# Nanobody mutations against a CsgH-like domain

The target was a CsgH-like domain-containing protein from Devosiaceae.

Target sequence: MNCDIVKVETPSSIELVGKVSSSEPAEGSYHFVIEKQGPSGRSDITQSGDFLIGAGDGEEEVGRVTLDMDPSAFYVAHLVIEWNGGEIDCRYDSRN

Starting nanobody, numbered sequentially along the chain: EVQLVESGGGLVQAGGSLRLSCVASGIIISTSRLAWYRQPPGNERDWVATIVLSLEKYADSVKGRFTVSRDNAKNTLYLQMNSLEPEDTATYYCWDSDNDIWGQGTLVTVSS

In silico complex, binder last:
Amino acid sequence: MNCDIVKVETPSSIELVGKVSSSEPAEGSYHFVIEKQGPSGRSDITQSGDFLIGAGDGEEEVGRVTLDMDPSAFYVAHLVIEWNGGEIDCRYDSRN
Amino acid sequence: EVQLVESGGGLVQAGGSLRLSCVASGIIISTSRLAWYRQPPGNERDWVATIVLSLEKYADSVKGRFTVSRDNAKNTLYLQMNSLEPEDTATYYCWDSDNDIWGQGTLVTVSS
Repeated sequence: MNCDIVKVETPSSIELVGKVSSSEPAEGSYHFVIEKQGPSGRSDITQSGDFLIGAGDGEEEVGRVTLDMDPSAFYVAHLVIEWNGGEIDCRYDSRN
Repeated sequence: EVQLVESGGGLVQAGGSLRLSCVASGIIISTSRLAWYRQPPGNERDWVATIVLSLEKYADSVKGRFTVSRDNAKNTLYLQMNSLEPEDTATYYCWDSDNDIWGQGTLVTVSS
């Protein structure tokens, strides 16, 4: 079980896309948590749900958040994946 | 180096409240995945609560009674424990999952 957070950038926006992958069929739950920090303060976005990875190709998109382009702000995100085999966490920090 | 130091444990009557503190150095707790565990006398460590950004998770045995929180300016993790029961008697530890670092623990004894 692996996870990843991918940034997709356009001229007017940033998207953060959570992904989960497995070499074997799997099901579980996810929490995708994003925190924006900037001069106007802090705001939080949370997406959560279940996922199912079938036999064969084992990558699923589990969350997608669109953020406004704000050069004075930064973002930290965590993607927490839970299943019968355990728990994993992926971290994203826009300052890196 | 990463260091976690718990405090706030003590003796309390059943039904009472305590607030535990975990002061961190060498990490930034505002963006870390942190947890509280407890070890009852003669038993294994049990998970109590986890905090990561705005996400809070609790063991069923403590839901509604315990609240995890943090003060980013003080780089400190808290566990507010209300409606304490004798079964909550344990040494309480904070844990940084990214570095696999534990504090030394603080003893909580709940008397009937």

All structures here were modeled, and every effect on binding is a prediction drawn from them, not a measurement.

## The CDR2 loop and its neighbors

The first candidate carried L55I in the binder's CDR2, and it seemed to leave predicted affinity lower than that of the starting design. L55 had rested against the target's H31 and V33, whereas the mutant could not be placed reliably. Isoleucine is as hydrophobic as leucine but branches nearer the backbone, so shape may have mattered here.

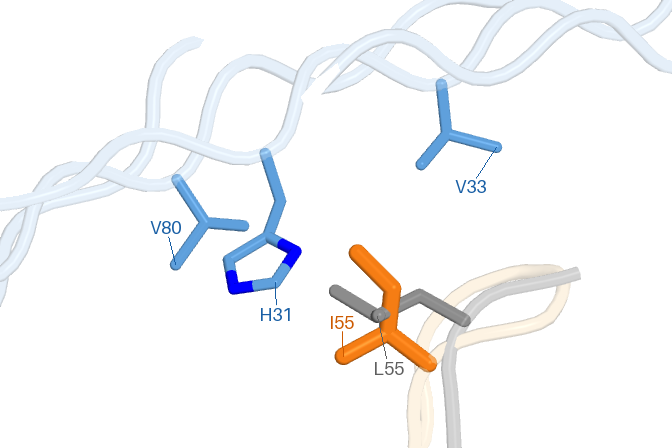
L55I near the target's H31, V33 and V80, with the old side chain in gray, the new one in orange and target residues in blue. Throughout, dashed lines are the polar contacts of just the one model drawn; the text counts only contacts that most of the models share.

Between K57W, also in CDR2, and the best design so far, the predicted advantage went to the latter. The lysine had formed salt bridges with the target's E82 and E87. The mutant's position was uncertain, but a bulky, neutral indole plausibly made a poor neighbor for these acids.

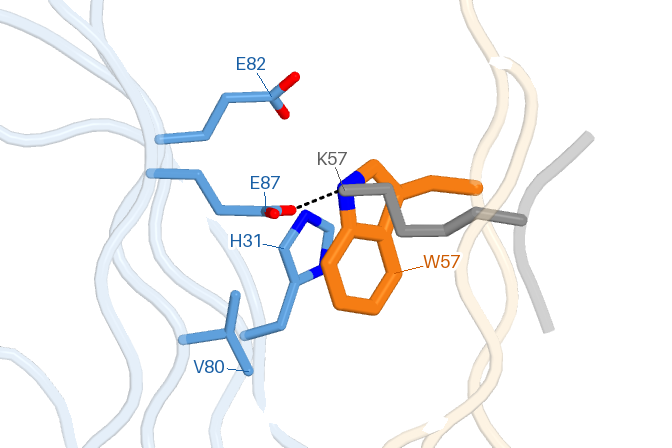
K57W with the target's H31, V80, E82 and E87.

With R33N in CDR1 and S54Y in CDR2, computed binding went down. The binder's R33 had paired with the target's E87 and lain against D89, while its S54 had touched the target's D44 and hydrogen-bonded to T46. One mutation removed a positive charge and the other added a large ring. No trustworthy complex emerged, and either could have been responsible.

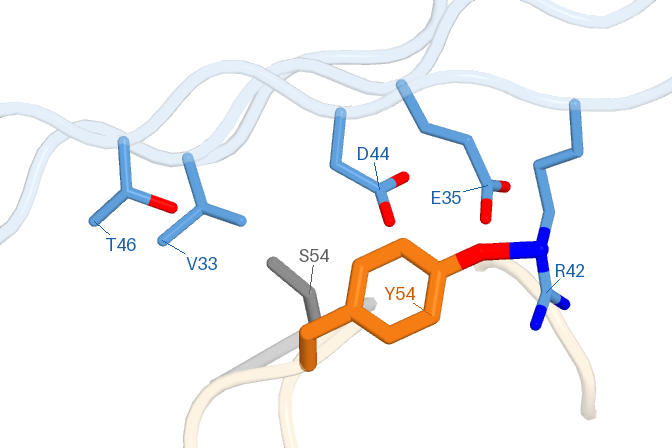
S54Y with the target's V33, E35, R42, D44 and T46.

Given T31Q in CDR1 and L53N in CDR2, the binder was expected to bind worse. T31 had sat against the target's V76 and hydrogen-bonded to H78 and R91. L53 had covered the target's V33, E35, V76 and H78. Polar amides may have suited these partly nonpolar surfaces poorly, although the binding arrangement was unresolved and the two effects could not be separated.

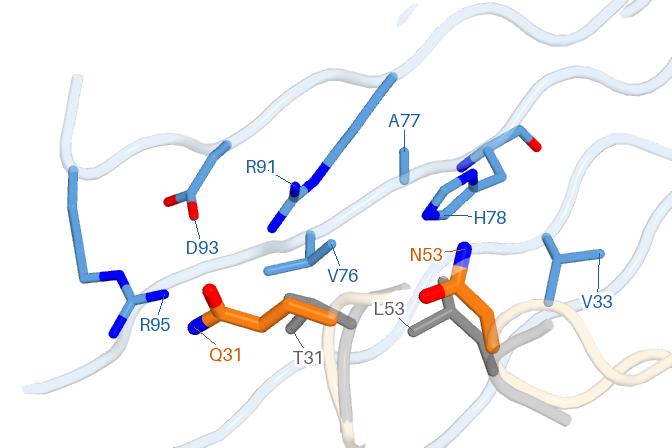
L53N and T31Q laid onto the earlier design's pose, with target residues including V33, V76, H78 and R91.

## CDR1 and CDR3 around the target's Q37 and R91

The CDR1 mutation S30D appeared to raise predicted affinity. Serine had made no consistent contact, and aspartate only grazed the target's Q37, so direct contacts explained little. Attraction to the target's nearby R42 was one possible reason. This candidate became the best design so far, and D30 was carried forward.

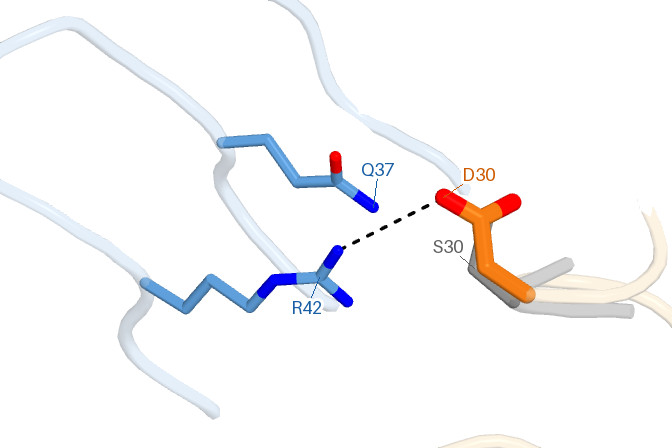
S30D with the target's Q37 and R42.

D98T in CDR3 tied with the best design so far in predicted binding. The aspartate had formed a salt bridge with the target's R91 but also sat near the like-charged D89. Threonine merely brushed these residues and the target's H78. Losing an attraction and a repulsion together may have canceled out, and the binder kept D98.

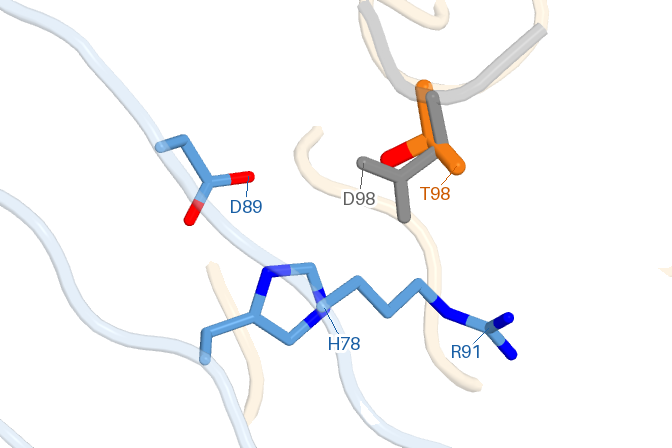
D98T with the target's H78, D89 and R91.

T31I on the binder brought modeled binding down. Isoleucine preserved the contact with the target's V76 and the backbone hydrogen bond to H78, but the hydrogen bonding to R91 disappeared. Threonine offers both a methyl group and a hydroxyl, and this site seemed to need that polar half.

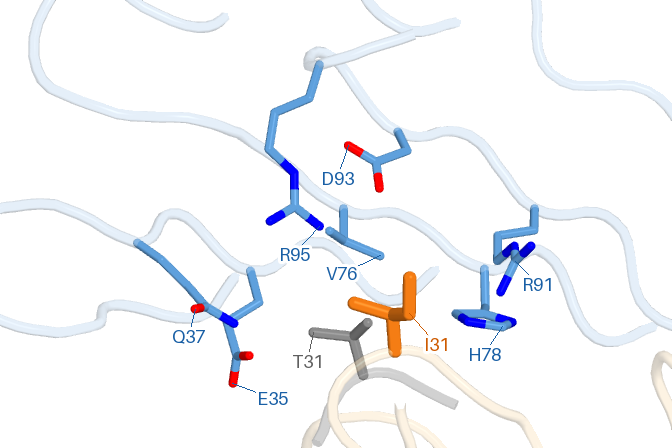
T31I with target residues including V76, H78 and R91.

## The surface around the target's V33 and H78

With V52Y in CDR2, the binder was predicted to bind far worse. The compact valine had leaned on the target's H78, and the tyrosine mutant found no dependable placement. There was probably too little room for an aromatic ring.

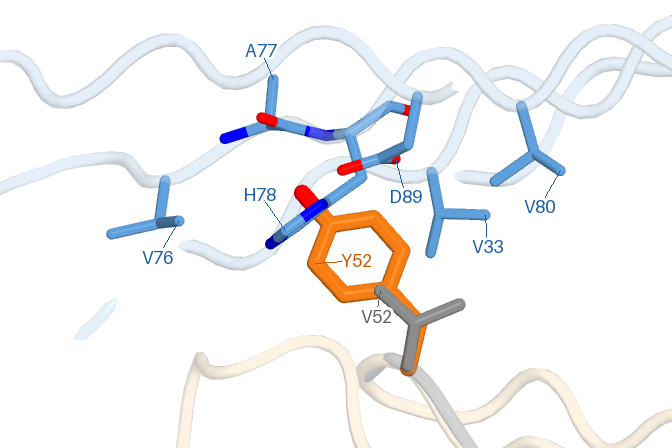
V52Y laid onto the earlier design's pose, with target residues including V33, V76, H78 and V80.

L53I seemed to leave predicted affinity about where it was. The binder's L53 had by now spanned the target's V33, I34, E35, V76 and H78, and isoleucine covered much the same ground, exchanging V76 for D44. The binder's D30 gained a hydrogen bond to the target's Q37, its L55 shifted from the target's V33 to V80, and its S54 stopped resting on the target's D44. An equally large hydrophobic residue apparently served as well, and leucine stayed.

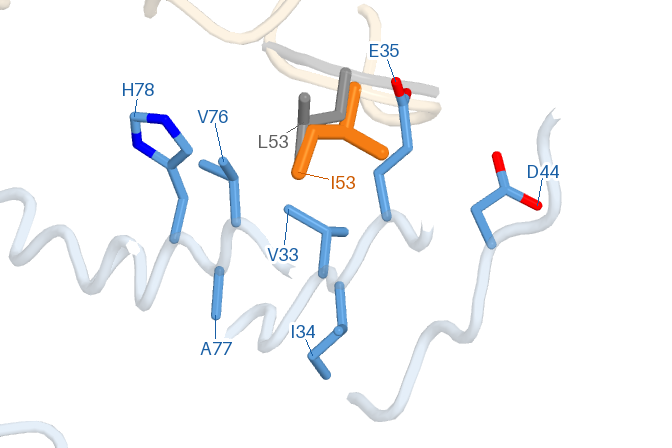
L53I with target residues including V33, I34, E35, D44 and H78.

When R33F and L53D were tried together, the best design so far held a large predicted advantage. The mutant had no reliable bound arrangement. Phenylalanine could not replace the binder's salt bridge to the target's E87, and aspartate put a negative charge where leucine had met the target's V33 and acidic E35. Both were plausible liabilities, but neither was tested alone.

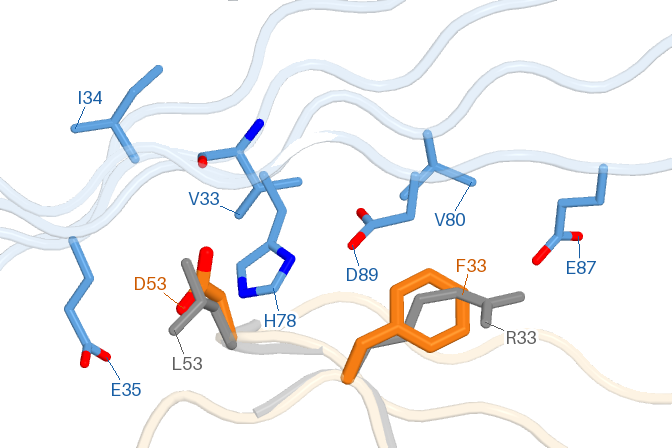
L53D and R33F laid onto the earlier design's pose, with target residues including V33, E35, E87 and D89.

L53S sent computed binding down. Serine touched the target's E35 and hydrogen-bonded to D44, but gave up V33, I34, V76 and H78. Elsewhere, the binder's R33, S54 and D98 gained polar contacts, while its T31 lost the bond to the target's H78 and its K57 the bridge to E87. The new polar contacts apparently could not replace broad hydrophobic coverage.

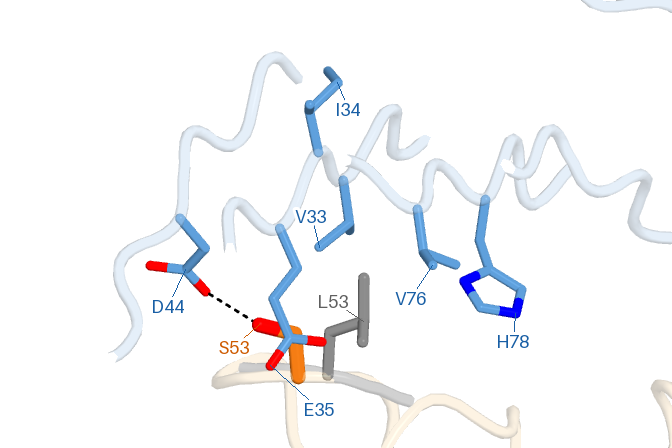
L53S with the target's V33, I34, E35, D44, V76 and H78.

Given the reversion D30S together with K57R, the binder was expected to bind worse. Arginine kept the salt bridges to the target's E82 and E87 and added contact with H31. Serine skimmed the target's E35 instead of Q37. Since S30D had helped on its own, undoing it was the likelier cause, although arginine's effect remained unknown.

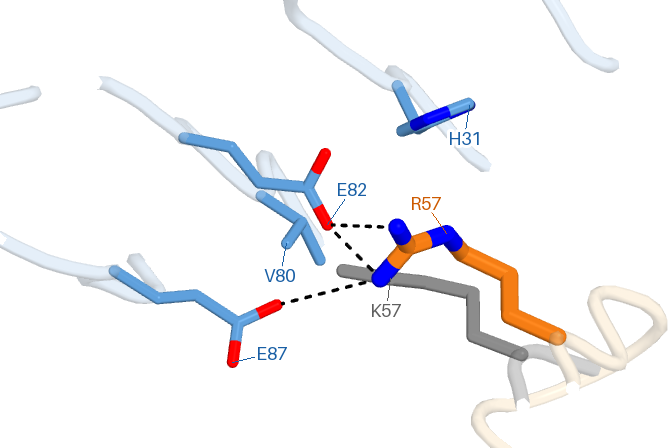
K57R with the target's H31, V80, E82 and E87.

L53F appeared to leave predicted affinity higher. Phenylalanine met the same target residues as leucine, namely V33, I34, E35, V76 and H78, while the binder's S54 ceased to rest on the target's D44. With no new partners to explain the gain, the broad ring may simply have filled the patch more completely. The candidate with D30 and F53 became the best design so far.

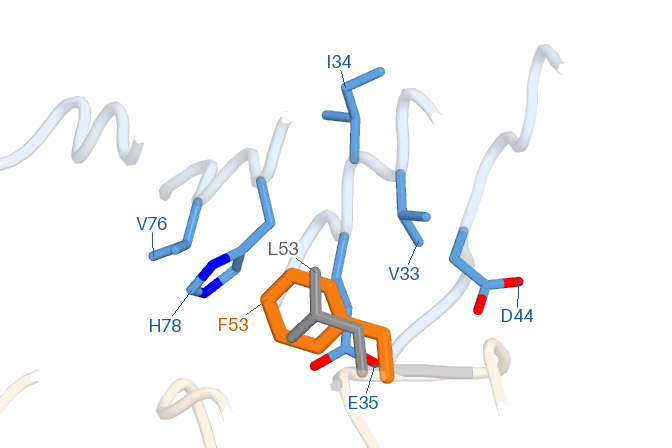
L53F with the target's V33, I34, E35, D44, V76 and H78.

## The loops facing the target's H78, D89 and R91

T31I was tried again, now alongside F53, and the predicted advantage lay heavily with the best design so far. As before, isoleucine retained the target's V76 and H78 but lost the hydrogen bonds to R91. The same loss in a second background strengthened the inference that these bonds mattered.

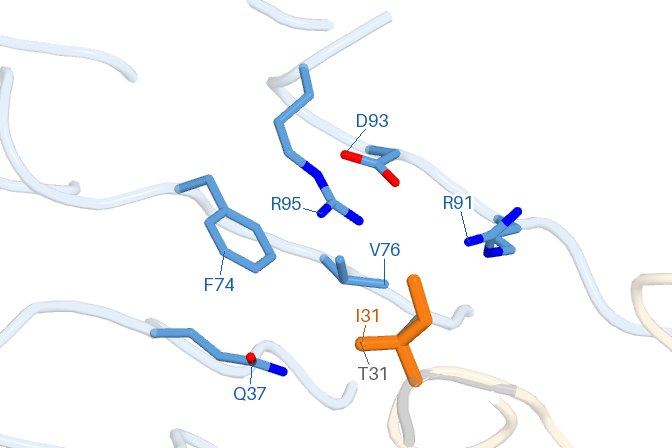
T31I with target residues including Q37, V76 and R91.

With S32A in CDR1, modeled binding fell. Serine had only lightly touched the target's H78 and R91, and alanine kept just the faint contact with H78. Such slight contacts hardly explained the result, though the hydroxyl may have helped to shape the loop.

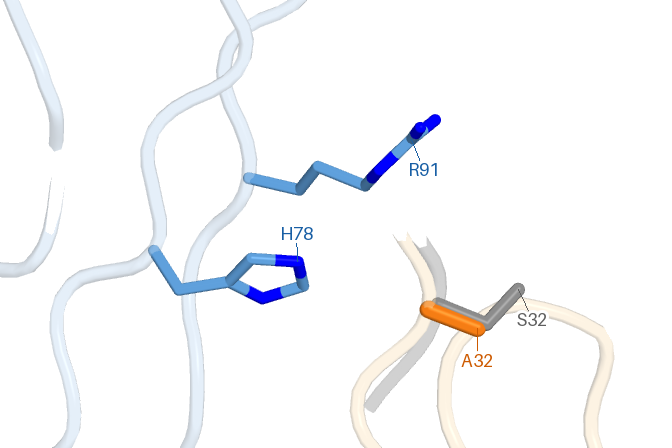
S32A with the target's H78 and R91.

Given E56I in CDR2 and D98T in CDR3, the binder was predicted to bind far better. Neither residue at binder position 56 made a lasting target contact. T98 gave up the salt bridge to the target's R91 but lay against that residue, and it replaced the repulsion from D89 with backbone and side-chain hydrogen bonds. The binder's D30 also hydrogen-bonded to the target's Q37, and its R33 settled against the target's H78 and V80. Meanwhile, the binder's L55 left the target's H31, and its K57 lost the salt bridges to E82 and E87.

Removing negative charges may have eased the approach to an acidic surface. However, D98T alone had tied in an earlier background and E56I was never tried alone, so the gain could be credited only to the pair. Both were carried forward.

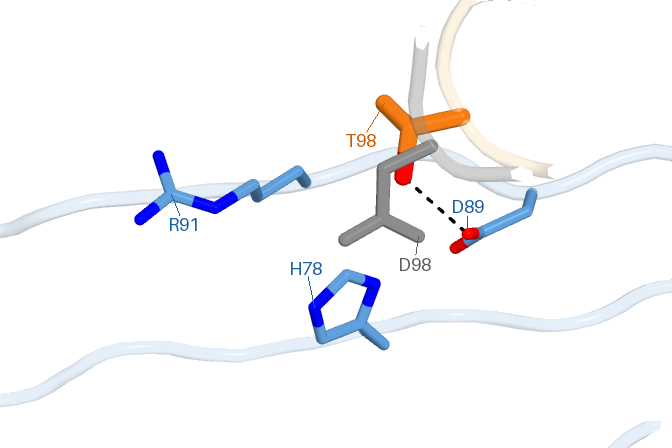
D98T with the target's H78, D89 and R91, the old binder laid onto the new pose.

D30N seemed to leave predicted affinity far lower. In the best design so far, the binder's D30 had hydrogen-bonded to the target's Q37 and formed a salt bridge with R42. Asparagine, similar in size but neutral, kept only a glancing contact with Q37. Together with the earlier preference for aspartate over serine, this pointed to the charge as the useful feature.

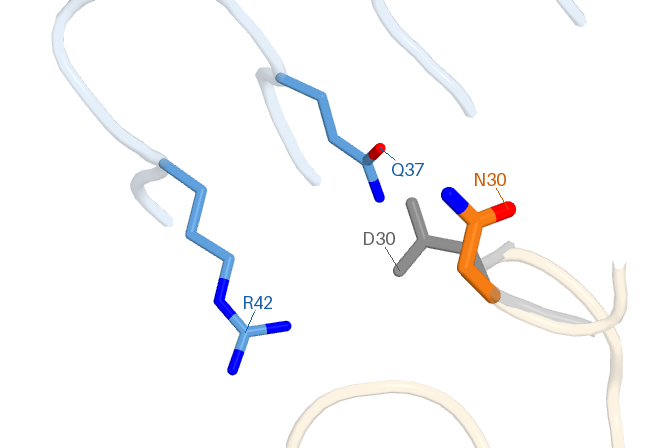
D30N with the target's Q37 and R42.

## CDR2 over the target's V33 and V76

Between F53V and the best design so far, predicted binding strongly favored the latter. The binder's ring had stretched across the target's V33, I34, E35, V76 and H78, whereas the valine mutant could not be positioned with confidence. Valine was probably too short, suggesting that this site required size as well as hydrophobicity.

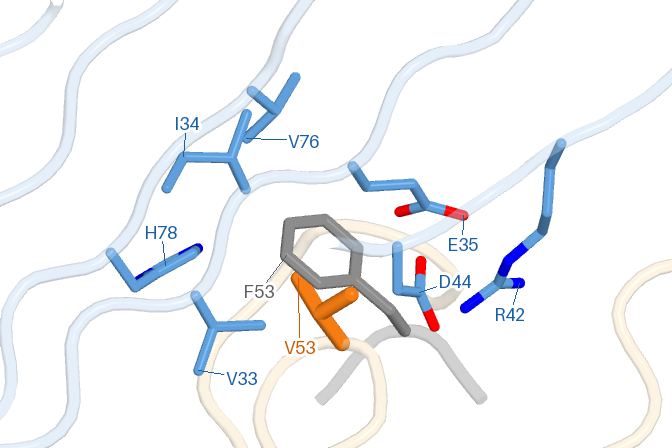
F53V with target residues including V33, I34, E35, V76 and H78.

## What the target asks of a binder

The best design overall carried S30D, L53F, E56I and D98T. Its interface was modeled with confidence, and it was predicted to bind far better than the starting nanobody.

Final sequence: EVQLVESGGGLVQAGGSLRLSCVASGIIIDTSRLAWYRQPPGNERDWVATIVFSLIKYADSVKGRFTVSRDNAKNTLYLQMNSLEPEDTATYYCWDSTNDIWGQGTLVTVSS

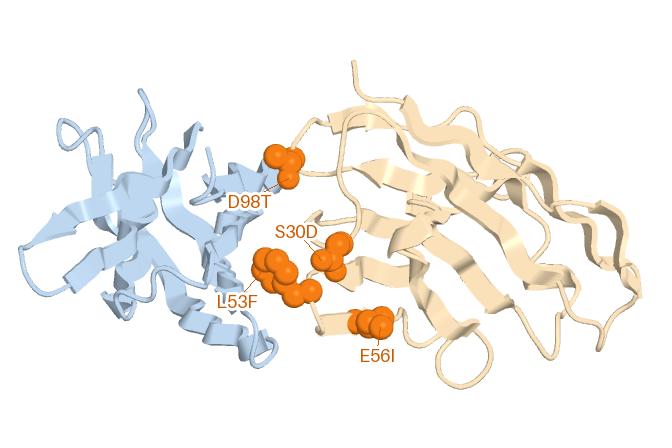
The final complex, with the target in pale blue, the binder in pale orange and the side chains that differ from the start as orange spheres.

The predictions favored a large hydrophobic side chain at binder position 53, spread over the target's strands around V33, V76 and H78. Phenylalanine did best, with leucine and isoleucine roughly equal behind it. Beside it, the models preferred a compact V52 against the target's H78 and L55 against the target's V33.

Around this center, the predictions favored matched polar groups: an acid at binder position 30 for the target's Q37 and R42, threonine at 31 for the target's V76, H78 and R91, and serine at 32. The binder's R33 paired with the target's E87 and its S54 hydrogen-bonded to D44, although neither was mutated alone. In CDR3, W95 lay against the target's E87, while S97 and T98 hydrogen-bonded to D89. Neutral residues at binder positions 56 and 98 were favored as a pair.

The predictions argued against small or polar residues at binder position 53, bulky rings at 52 or 57, isoleucine at 31 or 55, and losing the negative charge at 30.